# Reading a nanobody interface with glycerate kinase

The target is glycerate kinase, or a portion of it: MSKGTNNLAAKHCVIWYDHHEETPLDVLEDFVAWTKREHLRSYIEIGKMLHVTRNEAQRMLDLAALPDDVTIKRMKELMYAKD

The starting nanobody, numbered sequentially along its chain: QVQLVESGGGVVQPGRSLRLSCAASGFTLSGRRMGWYRQAPGKQRELVAYIFSVTGRARYADSVKGRFTISRDNSKNTMYLQMNSLKPEDTAVYYCARSDYFGGPELYWGQGTQVTVSS

All structures and binding outcomes here come from computation, and none has been measured.

## The CDR loops

Is the G103Y variant predicted to be a poorer binder than the starting design? No, it comes out about equivalent. The CDR3 glycine only grazes the target's Y80, and the tyrosine finds no lasting partner as the binder shifts. The starting design remains the incumbent, the best so far and the base for the next step.

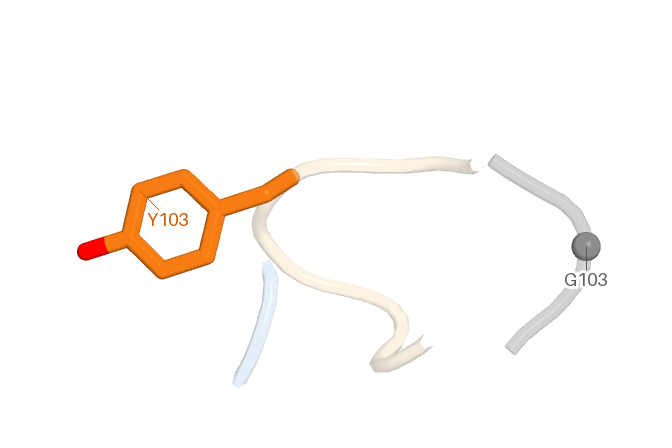
G103Y, with the old residue in gray overlaid on the new pose and the new one in orange; target residues would be blue, but none is near enough to draw. These views use one predicted model apiece and draw its polar contacts as dashes; the text follows the consensus of the predictions, so the two can differ.

Is R57K + P105G predicted to be the better binder here? No, it is predicted to be far worse. The binder's R57 lies against the target's L25 and forms salt bridges with D26 and E29, while P105 only brushes target C13 and V14. The variant cannot be placed reliably. Lysine keeps the charge but may fail to span two carboxylates as arginine does, and glycine may loosen CDR3. Either edit could be responsible.

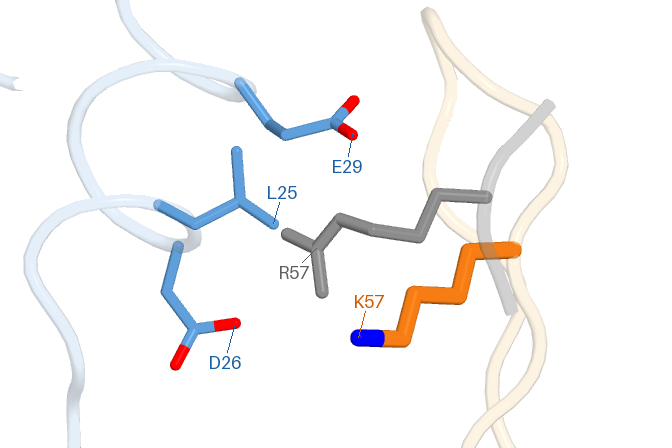
R57K beside target residues L25, D26 and E29.

Does R32E + R59T help, hurt or make no difference? It hurts predicted binding badly, leaving no dependable model of the complex. The binder's R32 sits against the target's R37, so glutamate would in principle relieve a repulsion. But threonine is probably too short to replace R59, which hydrogen-bonds to target H20 and the E21 backbone and pairs with D26. The two effects cannot be separated here.

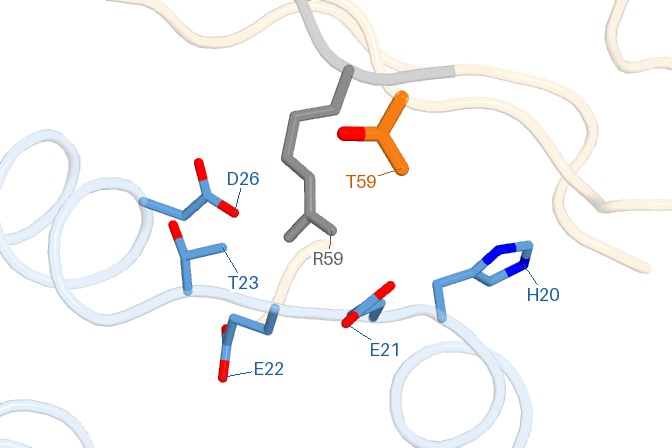
R59T with target residues H20, E21, E22, T23 and D26.

## CDR2 and the target helix

Is V54H expected to bind more poorly than the incumbent? Yes, much more poorly. The binder's valine rests on V32 and A33, a nonpolar patch on a target helix. With histidine, no convincing bound arrangement emerges. Since this edit comes alone, the loss is its own, perhaps because a polar ring suits the patch less well than a compact aliphatic group.

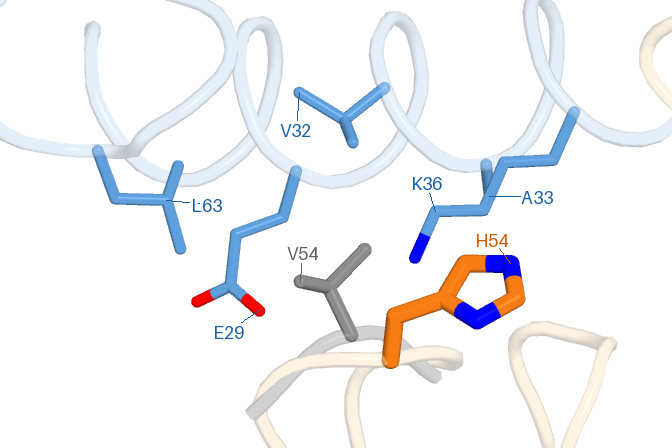
V54H overlaid on the earlier pose, near target E29, V32, A33, K36 and L63.

Is R59L + L107M predicted to be the better binder? No, far worse, and its position on the target is uncertain. Leucine can supply neither the hydrogen bonds of the binder's R59 nor its salt bridge to target D26. L107 only skims target C13 and W16, which makes position 59 the likelier cause, though this step does not isolate it.

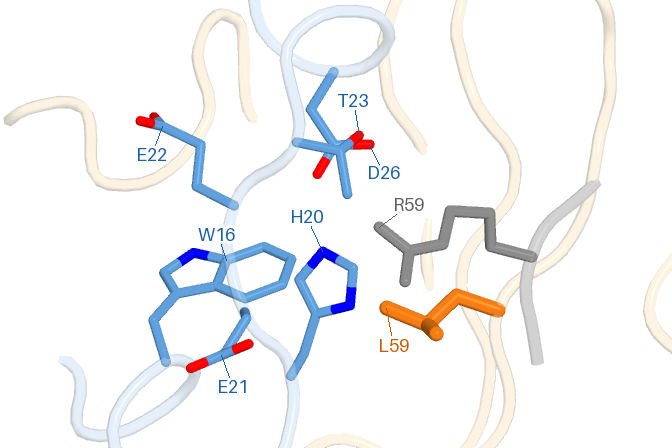
R59L among target residues including W16, H20, E21 and D26.

## Around the target's R37 and Y80

How does R32Y + G103K rate: helpful, harmful or neutral? It helps predicted binding and becomes the incumbent. Y32 keeps the packing against target R37 without putting two positive charges together, a plausible benefit. K103, like the glycine before it, makes only glancing contact with target Y80. As the binder resettles, its F102 meets target K76 and its L47 leaves target H20. The credit belongs to the pair.

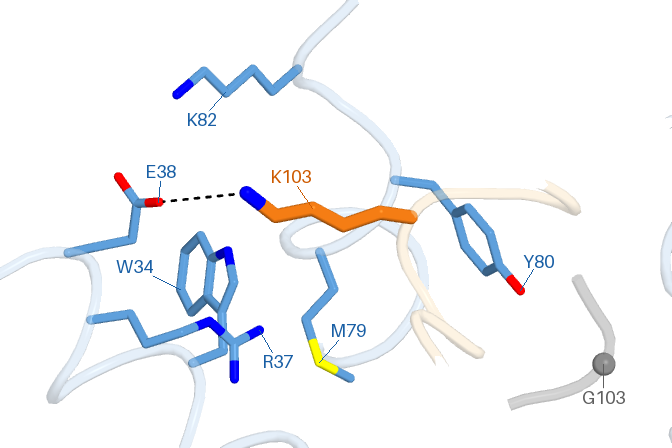
G103K, with the old binder overlaid on the new pose, near target residues including R37, M79, Y80 and K82.

## CDR2, from the target's H20 to A33

Is R59K a poorer binder than the incumbent in the predictions? No, it is a better one, and the edit is carried forward. Lysine keeps the salt bridge to target D26. In an adjusted pose, it trades arginine's contacts with target H20 for packing on D26 and a hydrogen bond to the E21 backbone. The site seems to suit a long, positive side chain, and the slimmer one may fit more easily.

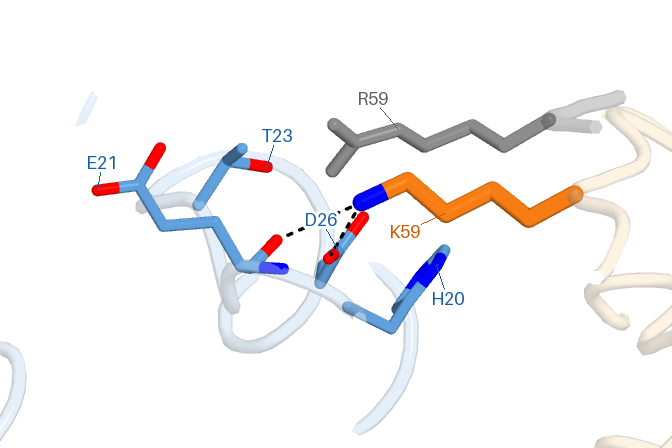
R59K with target residues H20, E21, T23 and D26.

Is S53R predicted to be the better binder here? No, it is predicted to be far worse. The binder's serine lies just within reach of target A33, and the arginine variant has no trustworthy placement. A long side chain may crowd the helix or bring its charge too near the target's K36 and R37.

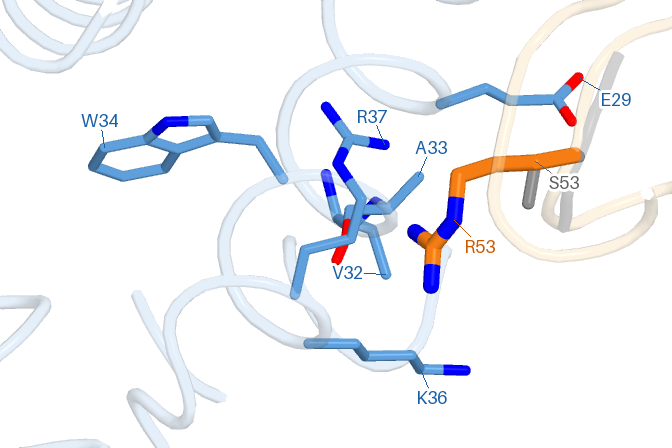
S53R overlaid on the earlier pose, beside target residues including A33, K36 and R37.

Does Y50L help, hurt or leave things level? It helps in the prediction and joins the incumbent. The binder's tyrosine leans on target W16 and Y17, whereas leucine settles against target H20 as the complex rearranges. The smaller hydrophobic side chain may let this target loop sit more comfortably against CDR2.

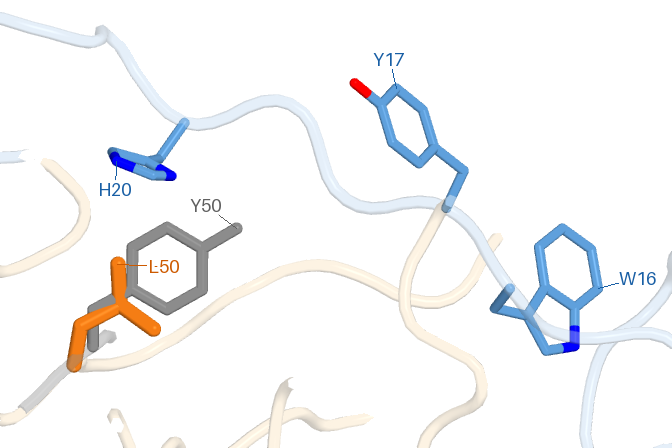
Y50L with target residues W16, Y17 and H20.

## Aromatic and aliphatic contacts

Is Y32L + F102L expected to bind more poorly than the incumbent? Yes, it is. L32 still touches target R37, and the binder moves so that position 102, formerly at the fringe of target Y80, also lies against R37. Aromatic rings can interact favorably with arginine's flat, charged group in a way leucine cannot, which may explain part of the pair's cost.

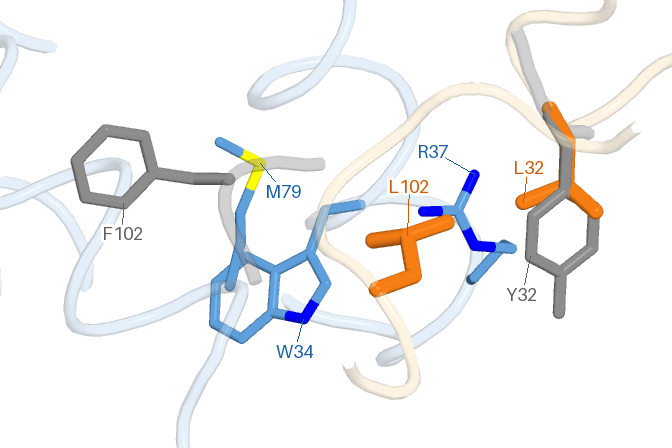
Y32L and F102L, with the old binder overlaid on the new pose, near target W34, R37 and M79.

Is F52Y predicted to be the better binder? No, it is predicted to be worse. Both rings rest against target D26 and E29, but with tyrosine the binder moves and its L50 loses contact with target H20. The added hydroxyl may be hard to accommodate without disturbing nearby packing.

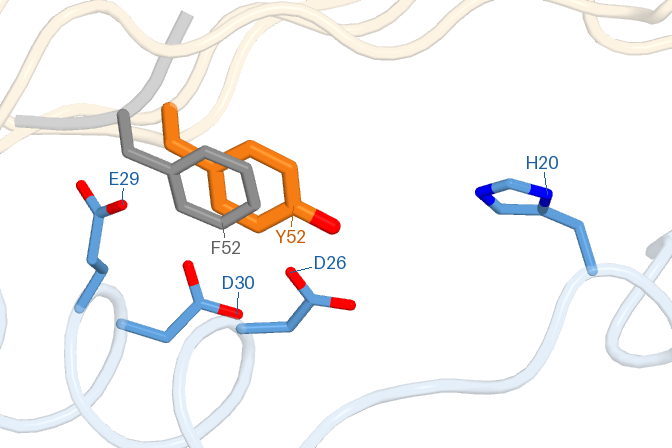
F52Y with target residues H20, D26, E29 and D30.

Is V54Y + K103Y helpful, harmful or neutral? It harms predicted binding. V54 nestles against target E29, V32 and A33, while tyrosine lies farther along the helix at A33 and K36. The binder's backbone hydrogen bonds to E29 from positions 54 and 55 both disappear. Position 103 merely swaps faint contacts with target Y80 and D83 for one with K11, so the CDR2 disruption looks the likelier cause.

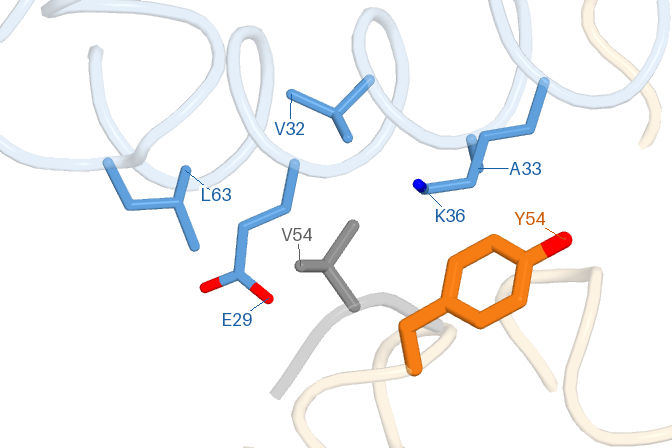
V54Y with target residues E29, V32, A33, K36 and L63.

## Along CDR3

Is S99K + Y108R modelled as a poorer binder than the incumbent? No, as a better one, and both edits are kept. Neither original residue has a lasting target contact. Afterward, K99 only grazes target D30, and R108 still has no partner.

The larger changes lie elsewhere in the repositioned binder. Y32 gains a hydrogen bond to target R37, and R33 gains a salt bridge to target E22 and packing on D30. Meanwhile, F52 leaves target E29 and Y101 loses a hydrogen bond to target E22. The pair may act indirectly, through loop shape or added positive charge near an acidic surface.

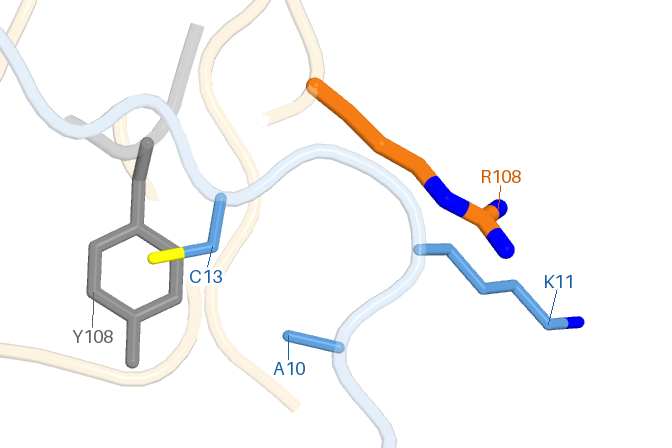
Y108R, with the old binder overlaid on the new pose, near target A10, K11 and C13.

Is K99M + Y101V predicted to be the better binder here? No, it is predicted to be worse. Y101 hydrogen-bonds to target D30 and lies against D30 and M79, and valine keeps none of this. M99 reaches target W16 but removes a positive charge near D30. The binder's Y32, R57 and F102 also lose contacts, and the new hydrophobic packing apparently cannot compensate.

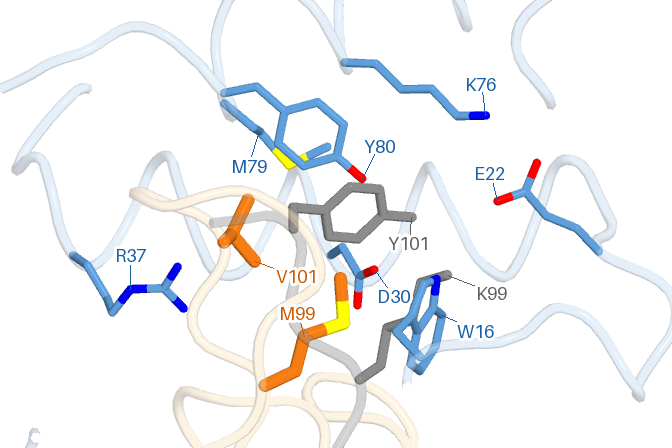
K99M and Y101V among target residues including W16, E22, D30 and M79.

Does P105T help, hurt or do neither? It is neutral in the prediction, so the incumbent stays. Neither proline nor threonine holds on to the target. The binder's F102 parts from target K82 at no evident cost, suggesting that this contact is dispensable.

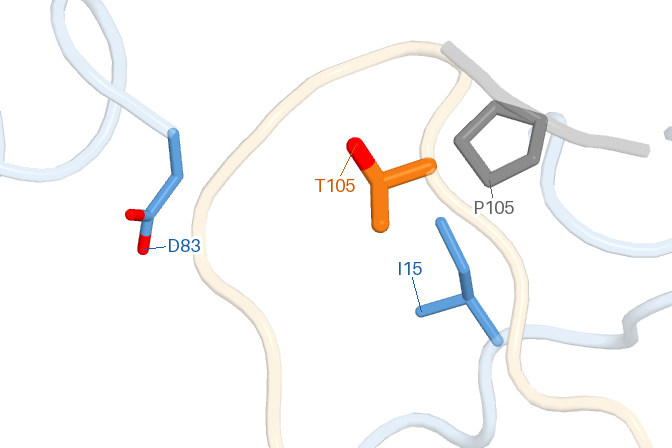
P105T, with the old binder overlaid on the new pose, near target I15 and D83.

Is A97R expected to be a poorer binder than the incumbent? No, an equivalent one, and it is not adopted. Alanine has no stable target contact, and arginine just brushes target W16. The binder's S53 gains a hydrogen bond to the target's E29 backbone while F102 leaves target K82, changes that may be minor or may cancel.

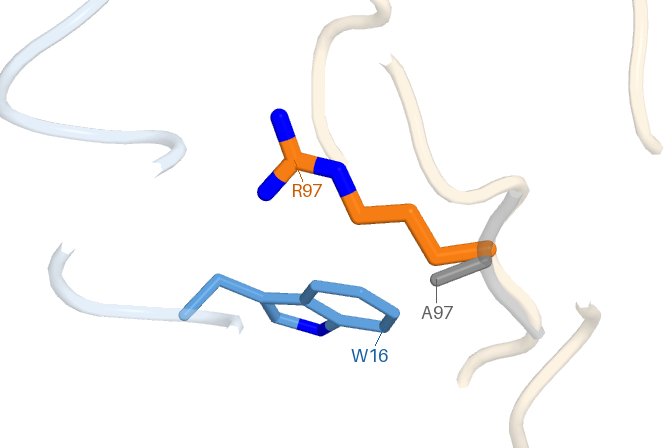
A97R, with the old binder overlaid on the new pose, beside target W16.

## CDR2 and the base of CDR3

Is V54L + R98W predicted to be the better binder? No, far worse. Leucine keeps valine's packing on target E29, V32 and L63 and adds K36, but loses the backbone hydrogen bond to E29. W98 makes slight contact with target W16, where R98 had no steady partner. Hydrogen bonds from Y32 to target R37 and from R57 to the target's L25 backbone also vanish. Extra packing seems a poor trade for these polar links, whichever edit disrupts them.

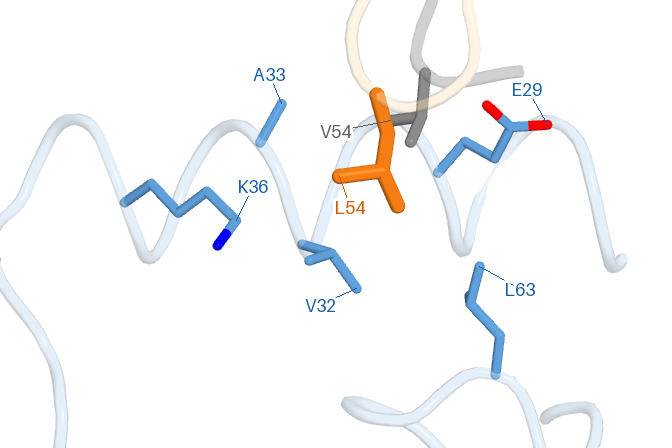
V54L with target residues E29, V32, A33, K36 and L63.

How does R98T rate: helpful, harmful or neutral? It hurts predicted binding. Neither residue engages the target steadily, so direct contacts do not explain the result. The binder shifts, however, losing the hydrogen bonds from Y32 to target R37 and from R57 to target L25, plus the salt bridge from R33 to target E22. R98 may help hold the loops in place.

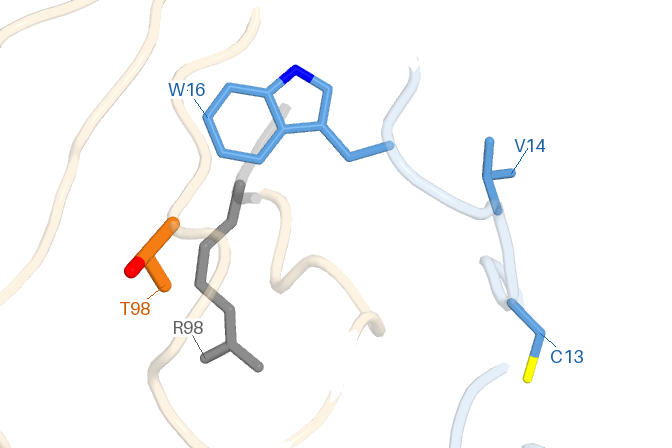
R98T near target residues C13, V14 and W16.

Is K59T + L107V a poorer binder than the incumbent in the predictions? Yes, it is. Threonine still touches target H20 but lacks lysine's salt bridge to D26 and hydrogen bond to the E21 backbone. V107 sits more firmly on target W16 than leucine does, while R57 loses its hydrogen bond to target L25. The result fits a need for positive charge at 59, although every step that removes it includes a second edit.

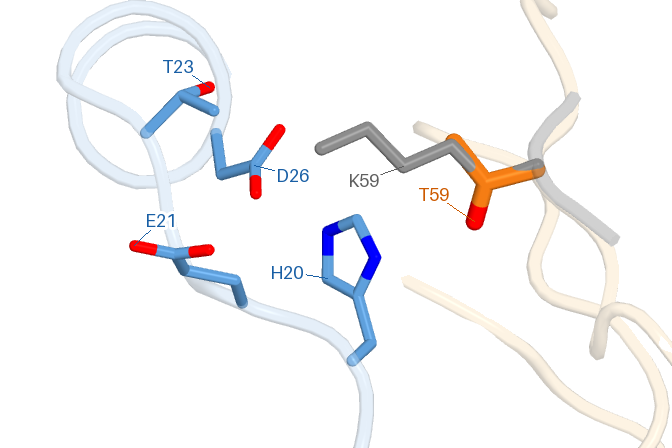
K59T with target residues H20, E21, T23 and D26.

## The whole interface

The best design of the series carries R32Y + Y50L + R59K + S99K + G103K + Y108R. It is predicted to bind far better than the start, and its interface is modelled with confidence.

Its sequence is: QVQLVESGGGVVQPGRSLRLSCAASGFTLSGYRMGWYRQAPGKQRELVALIFSVTGRAKYADSVKGRFTISRDNSKNTMYLQMNSLKPEDTAVYYCARKDYFKGPELRWGQGTQVTVSS

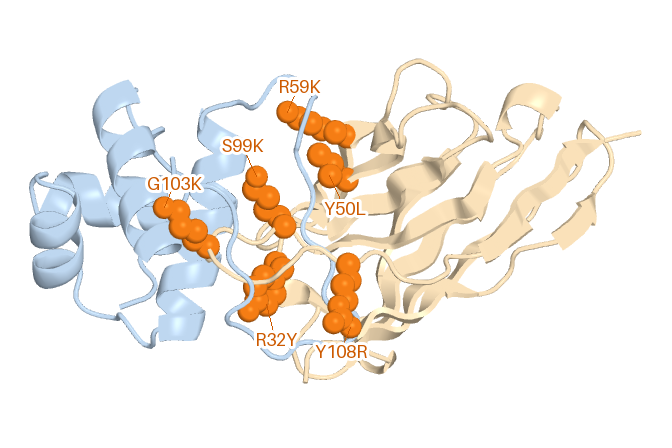
The final complex, with the target in pale blue, the binder in pale orange and side chains that differ from the start as orange spheres.

The predictions favor a binder that meets this target's acidic residues with long, positive side chains. R33 pairs with target D18, E22 and D30, R57 with target D26 and E29, and K59 with target D26. At 59, lysine is preferred to arginine.

Around those charges, they favor closely fitting packing: leucine at binder position 50 against target H20, phenylalanine at 52 against D26, and valine at 54 against E29, V32 and L63. Hydrogen bonds complete the fit, from the binder's V54 backbone and T55 to target E29, from Y101 to target D30, and from Y32 and the G31 backbone to target R37. Y32 with K103, and K99 with R108, are supported only as pairs.

The predictions argue against arginine at binder position 53, a hydroxyl on the ring at 52, and replacing R98 just because it lacks a target contact. With less certainty, since most of the evidence comes from paired edits, they also discourage larger residues at 54, short or uncharged ones at 59, and giving up R57 or Y101.